# Reshaping an antibody against an actinomycete peptidase-domain protein

The target is a peptidase S24/S26A/S26B/S26C domain-containing protein from Actinomycetes, possibly just one domain of it.

Target (residues written without a prefix): MRFFAARVSGPSMVPTLRSGDLILARRTTSARPGDVVVARFRSRPDLLVVKRVVRAEAGGWWLVSDNGLTSDDSRAYGVADVVGRVIARYWPSPRSVMRHKGTGVTEP

Starting antibody Fv (heavy chain H: and light chain L:, each numbered sequentially): VH: QVQLQESGPGLVKPSETLSLTCAVSGHSITSSNNLGWIRQPPGRGLEWIGSIYRGGRTYTNPSLKSRATISVDTSKNQFSLKLNSVTAADTAVYYCARSDEDISFFAYWGQGTLVTVSS VL: DIQLTQSPSFLSASVGDRVTIICRASQGILNYLAWYQQKPGKAPKLLIYAASYLQSGVPSRFSGSGSGTEFTLTISSLQPEDFATYYCQQDFDKPQTFGQGTKVEIK

Modelled complex:
Amino acid sequence: MRFFAARVSGPSMVPTLRSGDLILARRTTSARPGDVVVARFRSRPDLLVVKRVVRAEAGGWWLVSDNGLTSDDSRAYGVADVVGRVIARYWPSPRSVMRHKGTGVTEP
Amino acid sequence: QVQLQESGPGLVKPSETLSLTCAVSGHSITSSNNLGWIRQPPGRGLEWIGSIYRGGRTYTNPSLKSRATISVDTSKNQFSLKLNSVTAADTAVYYCARSDEDISFFAYWGQGTLVTVSS
Amino acid sequence: DIQLTQSPSFLSASVGDRVTIICRASQGILNYLAWYQQKPGKAPKLLIYAASYLQSGVPSRFSGSGSGTEFTLTISSLQPEDFATYYCQQDFDKPQTFGQGTKVEIK
Repeated sequence: MRFFAARVSGPSMVPTLRSGDLILARRTTSARPGDVVVARFRSRPDLLVVKRVVRAEAGGWWLVSDNGLTSDDSRAYGVADVVGRVIARYWPSPRSVMRHKGTGVTEP
Repeated sequence: QVQLQESGPGLVKPSETLSLTCAVSGHSITSSNNLGWIRQPPGRGLEWIGSIYRGGRTYTNPSLKSRATISVDTSKNQFSLKLNSVTAADTAVYYCARSDEDISFFAYWGQGTLVTVSS
Repeated sequence: DIQLTQSPSFLSASVGDRVTIICRASQGILNYLAWYQQKPGKAPKLLIYAASYLQSGVPSRFSGSGSGTEFTLTISSLQPEDFATYYCQQDFDKPQTFGQGTKVEIK
């Protein structure tokens, strides 16, 4: 299947995504810096997580949470493998999930 | 009352290894997301040396060209820095620091120890 | 490496003044920015984490704002104990980096 749905758990992607959000992802193993992805940390292969891509590393991806109040990302768990790229939240209401470009400009 | 205290030699000869230990009291180091070493050359700014994150992953500043090693001893509630092949450029006040449970920024700092590299 | 540039590097102010310090990142760092205060001969003290959250025990006259590439530290009414050097710091990507510092002195 080219697409799949997932439920966000926990606060790590606040304010981009909140616990309980239902998201749509495109199945892929590749990503670009700034994408929001569904992934598995190689050190925790039993869990799927939602994180933002910083860069490629060691044949996988270095990921961070959007929520700066957390450190439950590659800083703690190392390199991850991408399972899908998040396109949108569709519940509680539809919203596209924006890629952040590596140039550092974040203003709408 | 969380306290951190750096210990180690204040004078190190060029080409030798700088070795420091941070003793933590009042809190377990296993509850921190980030255990770090930061240095400050006299009259200069702060430089991150490296960190141990929860789960034991260690990262060091590439500017130190793999000379830095950071380790933890949970049985002693301590973490340590070794910096190999020092030069005068490594003269600085060395701080150990740690985060709170859920964040990665340094909430608690030792008072710092001056390490002078001189023959 | 992510460079943090603080503005101004040096600031002279009077007690009661509103003080604003800017930290600019060379790339987007979300809200992974902290502010520290350092007095001579002392270790840095954490003031603000995650760009805008006040550390426990820090007076409410300190506040932080911003995200992405531009961040501000504001002291709403400068007090005598606030004369110090202020540093921003990012933990978005390794190596962690600090700004060059902003020294706030009495006018």

Every structure and outcome here is a computer prediction, not a laboratory measurement.

## Variant 1

Q: L:Ala50 rests against the target's Gly68, and L:Tyr53 against Leu69. Is L:Ala50→Lys + L:Tyr53→Ile predicted to bind more strongly, more weakly or the same?

A: More weakly, with no reliable pose, so the starting design remains the incumbent. Lysine may be awkward to bury against this loop, but the two substitutions' effects can't be separated.

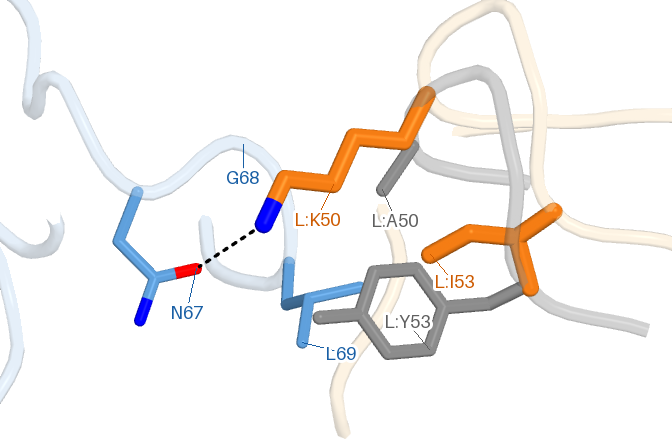
L:Ala50→Lys + L:Tyr53→Ile beside Asn67, Gly68 and Leu69, with old side chains gray, new ones orange and target residues blue. These views use one predicted model apiece and draw its polar contacts as dashes; only those that persist from model to model count as bonds in the text.

## Variant 2

Q: H:Ile103 leans on Leu69, and L:Leu30 on Asp66. Does H:Ile103→Glu + L:Leu30→His compromise predicted binding relative to the incumbent?

A: Yes, badly, and the model finds no convincing complex. Both substitutions make a greasy side chain polar, and a charge beside Leu69 is one plausible culprit.

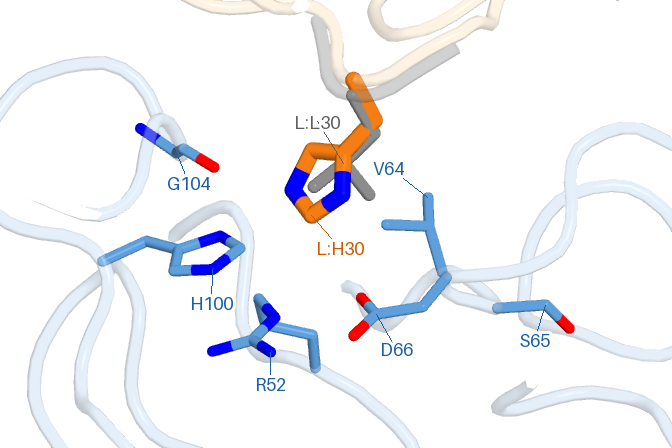
L:Leu30→His near Val64, Ser65 and Asp66.

## Variant 3

Q: H:Arg57 lies along Ala76, Tyr77 and Gly78, hydrogen-bonding to Tyr77's backbone. L:Asp93 touches Val54 and forms a salt bridge with Arg55. After H:Arg57→Lys + L:Asp93→Asn, is binding expected to be more or less avid?

A: Far less avid, with no dependable pose. Lysine lacks arginine's flat, hydrogen-bonding head, and asparagine lacks aspartate's charge. Either loss could be responsible.

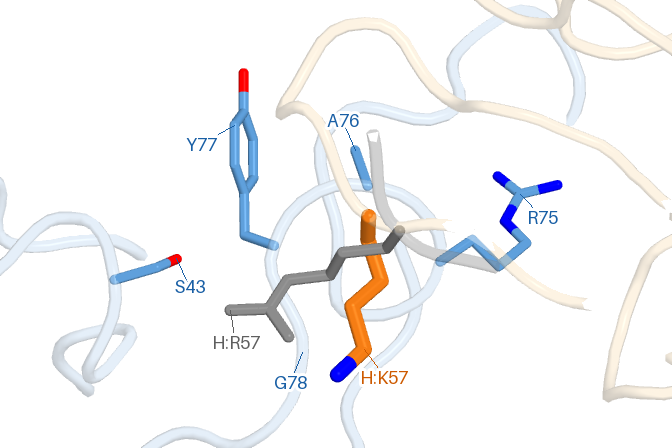
H:Arg57→Lys beside Arg75, Ala76, Tyr77 and Gly78.

## Variant 4

Q: L:Asp91 holds Arg75 with a salt bridge and a hydrogen bond from its own backbone. How does the prediction sort L:Asp91→Glu: stronger, weaker or unchanged?

A: Stronger, making this the new incumbent. Glutamate keeps the salt bridge, though the backbone bond drops out of this model. Aspartate may have been an imperfect fit beside Arg75, but the contacts don't explain the gain.

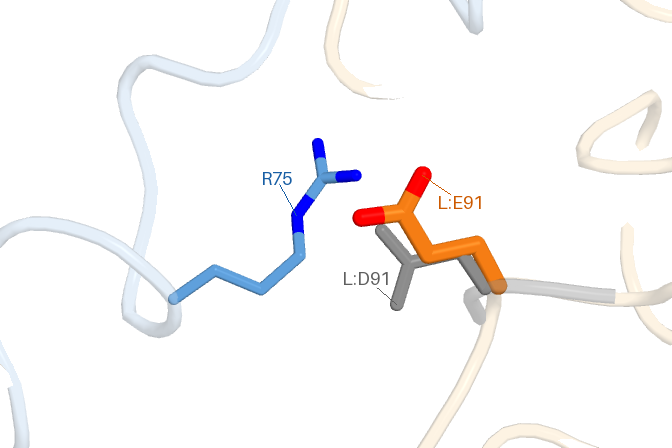
L:Asp91→Glu beside Arg75.

## Variant 5

Q: L:Phe92 covers Val54 and Val64. Does L:Phe92→Gly hurt predicted binding?

A: Yes, severely, and the pose becomes uncertain. Removing the ring probably uncovers the two valines, while glycine may also loosen the binder's loop.

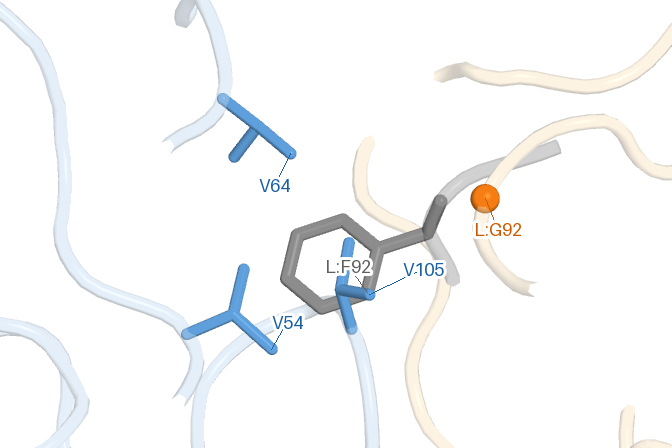
L:Phe92→Gly near Val54, Val64 and Val105.

## Variant 6

Q: H:Tyr53 sits against Arg75, while L:Asp93 meets Val54 and Arg55. Does H:Tyr53→Lys + L:Asp93→Leu make modelled binding more or less avid?

A: Much less avid, with no trustworthy pose. The pair puts a positive charge near one target arginine and removes a negative partner from another, and both could hurt.

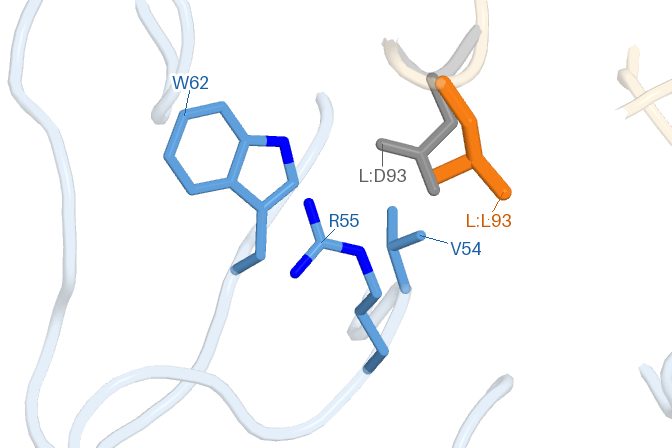
L:Asp93→Leu, overlaid on the earlier design's pose, near Val54, Arg55 and Trp62.

## Variant 7

Q: H:Asn33 hydrogen-bonds to Ser71, and H:Asp102 grazes Leu69, Thr70 and Ser71. Is H:Asn33→Gln + H:Asp102→Ser a predicted gain, loss or tie?

A: A gain, and both substitutions join the incumbent. Glutamine keeps the Ser71 bond, while serine only brushes Leu69 and Thr70. Elsewhere, L:Tyr32 gains a hydrogen bond to Asp73 and L:Asp93 leaves Val54. Longer reach or shedding an unpaired charge might help, but neither is tested alone.

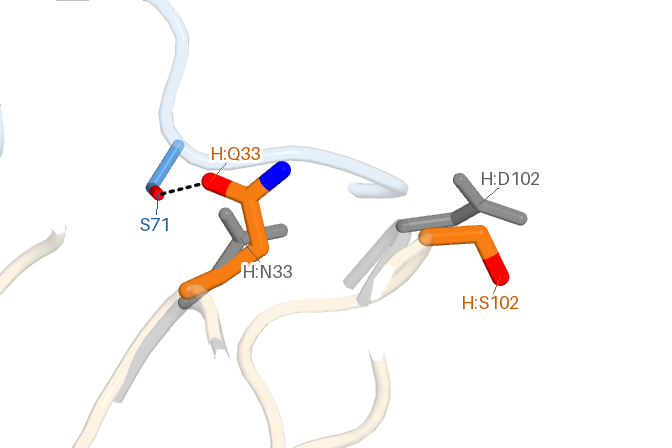
H:Asn33→Gln + H:Asp102→Ser around Ser71.

## Variant 8

Q: H:Tyr59 nestles against Trp62 and Arg75, hydrogen-bonding to the backbone of Ser74 and Arg75. L:Ala50 touches Leu69. Does H:Tyr59→Asp + L:Ala50→Pro compromise predicted binding?

A: Yes, heavily, leaving no credible pose. Aspartate is probably too short to replace the tyrosine's contacts, and proline could distort its own loop.

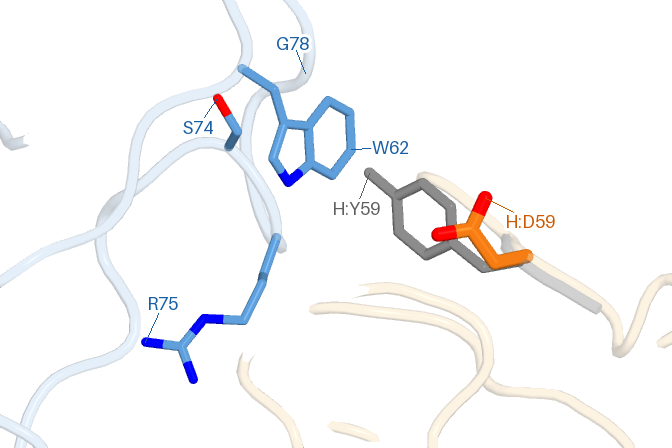
H:Tyr59→Asp near Trp62, Ser74 and Arg75.

## Variant 9

Q: L:Phe92 contacts Val54, Val64 and Thr103, and L:Asp93 pairs with Arg55. After L:Phe92→Glu + L:Asp93→Thr, is binding expected to be tighter or looser?

A: Far looser, and the model can't place the antibody reliably. The acid moves from beside an arginine to a largely nonpolar patch, which plausibly suits neither site.

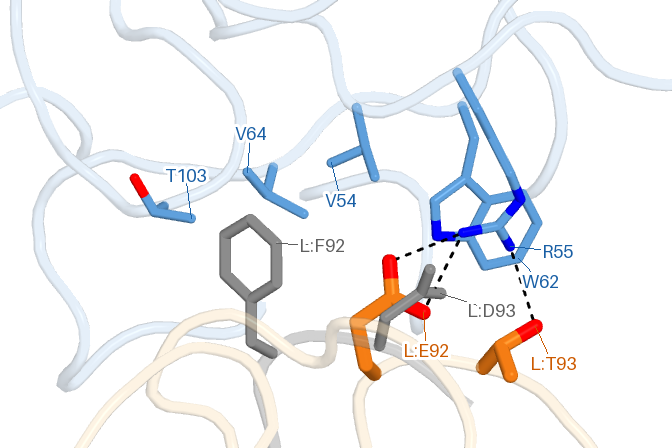
L:Phe92→Glu + L:Asp93→Thr near Val54, Arg55, Val64 and Thr103.

## Variant 10

Q: L:Asn31 hydrogen-bonds to Gly68's backbone, and L:Tyr53 rests on Leu69. Where does the prediction put L:Asn31→Lys + L:Tyr53→Asn: stronger, weaker or unchanged?

A: Stronger, so both are carried forward. The lysine makes no persistent contact, and the asparagine only skims Leu69. However, H:Gln33 gains contact with Thr70 and a bond to Ser71's backbone, and H:Ser104 bonds backbone to backbone with Leu69. L:Tyr32 loses its Asp73 bond. The target loop may be settling closer to the heavy chain, though neither substitution can claim the credit.

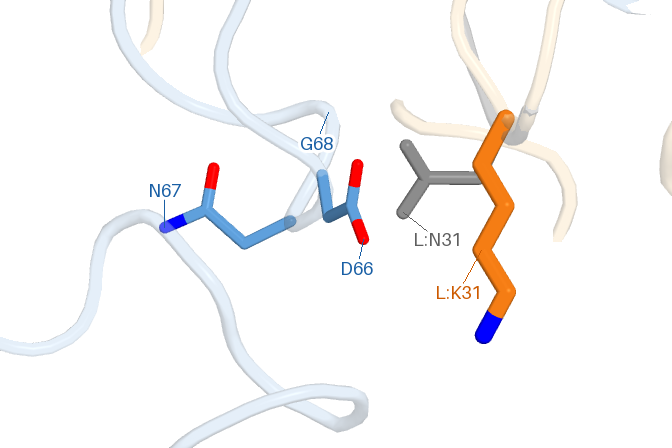
L:Asn31→Lys near Asp66, Asn67 and Gly68.

## Variant 11

Q: L:Asp93 forms its salt bridge with Arg55. Does L:Asp93→Glu cost any predicted binding?

A: Yes, a great deal, and no clear pose emerges. The charge is unchanged, so the extra carbon probably misplaces the acid or disturbs the loop.

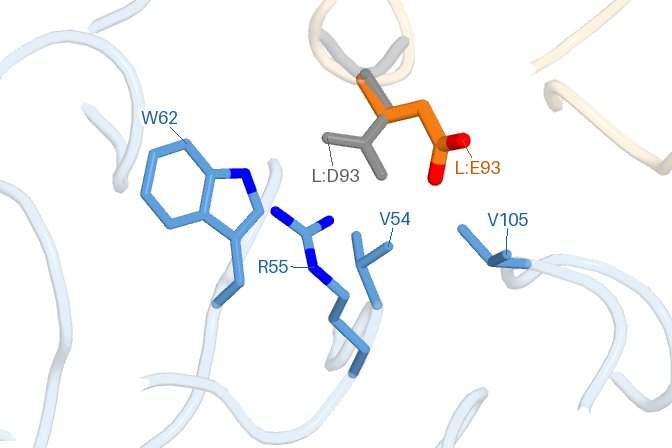
L:Asp93→Glu, overlaid on the earlier design's pose, near Val54, Arg55 and Trp62.

## Variant 12

Q: L:Gly28 bonds backbone to backbone with the target's Gly102. L:Lys94 forms a salt bridge with Glu57 and touches Trp62, despite sitting near the like-charged Arg55. Is L:Gly28→Tyr + L:Lys94→Gly modelled as more or less avid?

A: Much less avid, with the pose in doubt. Tyrosine may crowd a close backbone approach, while glycine gives up the lysine's salt bridge and packing.

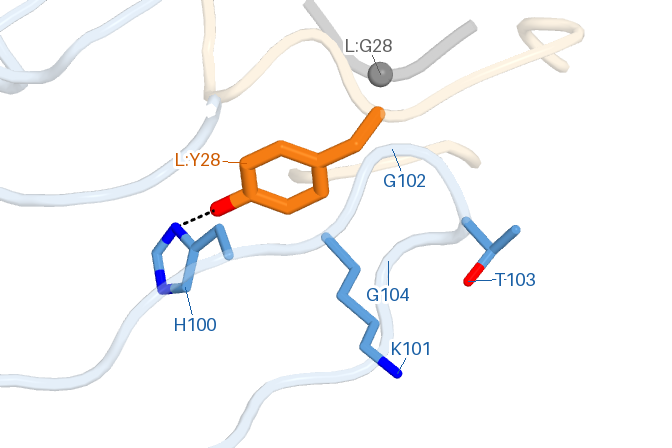
L:Gly28→Tyr beside the target's His100 through Gly104.

## Variant 13

Q: With L:Asp93 still paired to Arg55, is L:Asp93→Thr on its own predicted to be stronger, weaker or the same?

A: Far weaker, without a reliable pose. Threonine is small and polar but cannot form the salt bridge. This substitution alone could therefore account for variant 9's result.

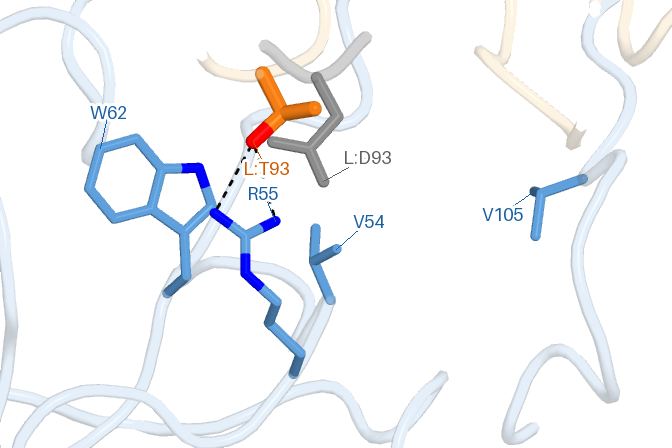
L:Asp93→Thr near Val54, Arg55 and Trp62.

## Variant 14

Q: The framework residue L:Tyr49 lies against Leu69, and L:Phe92 against Val54 and Thr103. Does L:Tyr49→Glu + L:Phe92→His set predicted binding back?

A: Yes, sharply, and no convincing complex forms in the model. Both sites probably prefer nonpolar contact, though either substitution could dominate.

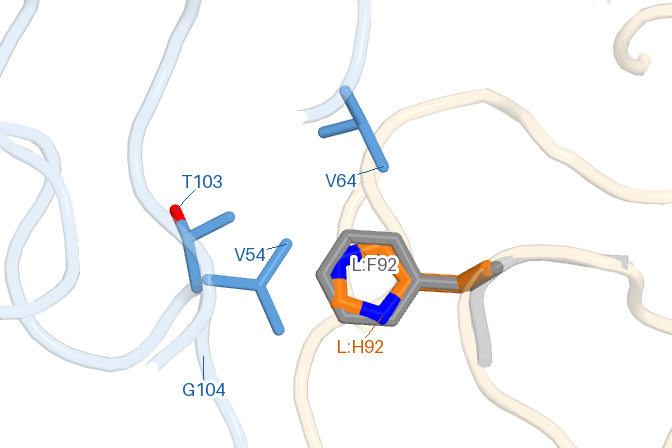
L:Phe92→His, overlaid on the earlier design's pose, near Val54, Val64 and Thr103.

## Variant 15

Q: H:Arg54 just brushes Asp72 and Ala76, while L:Ala50 sits against Gly68 and Leu69. After H:Arg54→Thr + L:Ala50→Phe, is predicted binding more or less avid?

A: Apparently neither, so the incumbent stays. Threonine grazes Ser71 and Ala76, phenylalanine extends the packing to Asn67, and L:Asp93 now presses against Val54 and Arg55. Meanwhile, H:Ser104 loses its Leu69 backbone bond and Ser71 contact, and L:Tyr32 stops packing against Arg75. The gains and losses may cancel.

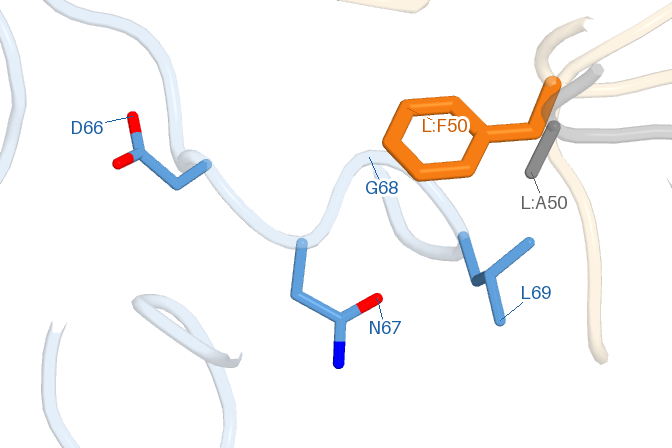
L:Ala50→Phe beside Asn67, Gly68 and Leu69.

## Variant 16

Q: In the incumbent, L:Glu91 holds Arg75 by both a salt bridge and a backbone hydrogen bond. Does the prediction class L:Glu91→Asn as stronger, weaker or unchanged?

A: Stronger, and it becomes the incumbent. The salt bridge goes, but the backbone bond stays. H:Ser104 gains a hydrogen bond to Leu69's backbone, L:Tyr32 gains one to Gly68's, and L:Leu30 reaches Gly104. H:Ser104 loses contact with Ser71, and L:Tyr32 with Val64. A neutral amide may let its neighbors settle better, suggesting that fit matters more than charge here.

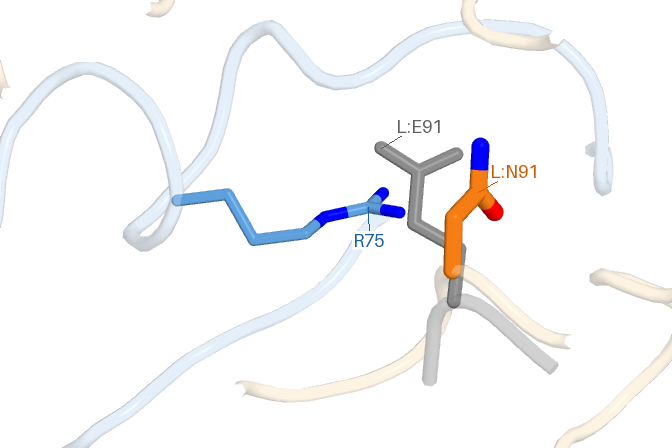
L:Glu91→Asn beside Arg75.

## Variant 17

Q: L:Asp93 remains the salt-bridge partner of Arg55. Does L:Asp93→Tyr compromise modelled binding?

A: Yes, greatly, with no settled pose. Aromatic rings can stack on arginine, but this site seems to need a short acid.

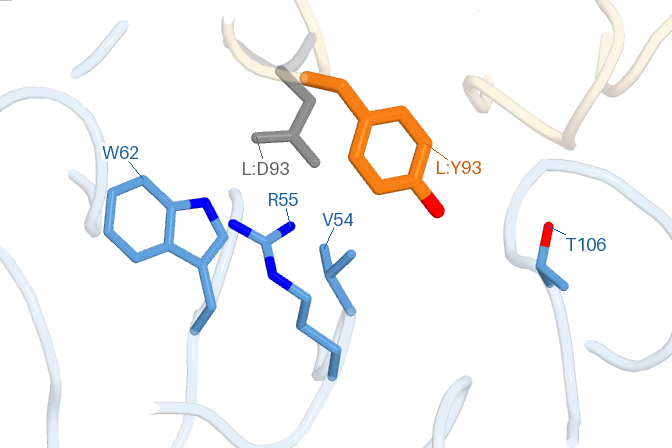
L:Asp93→Tyr near Val54, Arg55 and Trp62.

## Variant 18

Q: L:Tyr32 packs against Ser65, Gly68 and Arg75, and hydrogen-bonds to Arg75 and the backbone of Ser65, Gly68 and Thr70. After L:Tyr32→Asn, is binding expected to be more or less avid?

A: Far less avid, and the pose is no longer dependable. Asparagine can hydrogen-bond, but probably lacks the reach and flat surface to connect the target's loop with Arg75.

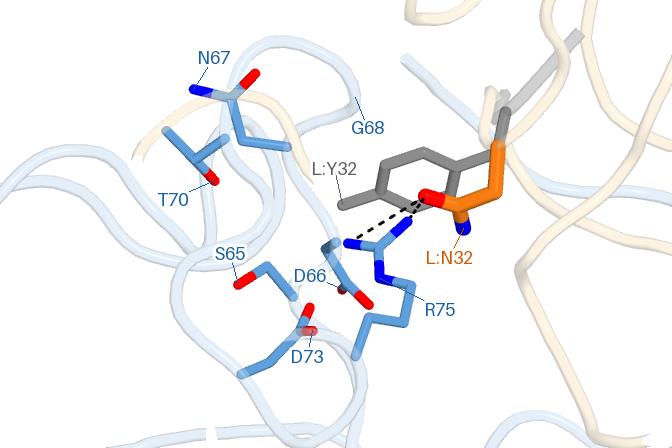
L:Tyr32→Asn among Ser65, Gly68, Thr70 and Arg75.

## The final design

Variant 16 is the best overall, with a confidently modelled interface and far stronger predicted binding than the start. It carries H:Asn33→Gln + H:Asp102→Ser + L:Asn31→Lys + L:Tyr53→Asn + L:Asp91→Asn, the last by way of glutamate.

Final sequence: VH: QVQLQESGPGLVKPSETLSLTCAVSGHSITSSQNLGWIRQPPGRGLEWIGSIYRGGRTYTNPSLKSRATISVDTSKNQFSLKLNSVTAADTAVYYCARSDESISFFAYWGQGTLVTVSS VL: DIQLTQSPSFLSASVGDRVTIICRASQGILKYLAWYQQKPGKAPKLLIYAASNLQSGVPSRFSGSGSGTEFTLTISSLQPEDFATYYCQQNFDKPQTFGQGTKVEIK

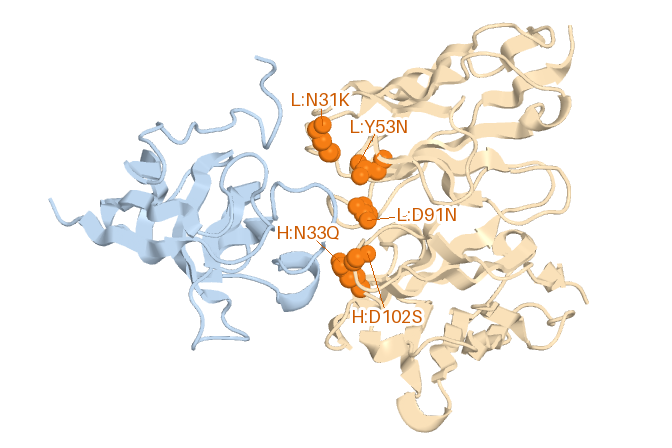
The final complex, with the target pale blue, the binder pale orange and side chains that differ from the start as orange spheres.

## What this target wants

The predictions favor three side chains most clearly, each tested by a single substitution: tyrosine at L:32 between the Ser65–Thr70 loop and Arg75, a hydrophobic ring at L:92 over Val54 and Val64, and aspartate at L:93 opposite Arg55.

Around Arg75 and its helix, the models favor keeping H:Tyr53, H:Tyr59 and H:Arg57. They also support L:Lys94 beside Glu57, L:Tyr49 against Leu69 and glycine at L:28, although all six were changed only in pairs. At L:91, neutral asparagine does better than either acid, keeping just a backbone bond to Arg75.

Along Leu69–Ser71, the favored design uses neutral hydrogen bonders, H:Gln33 and H:Ser104, with a small serine at H:102. The contacts originally made by L:31 and L:53 appear dispensable.

The predictions argue against shrinking the key aromatics, putting charges against Leu69 or the valines, and replacing L:Asp93, even with glutamate.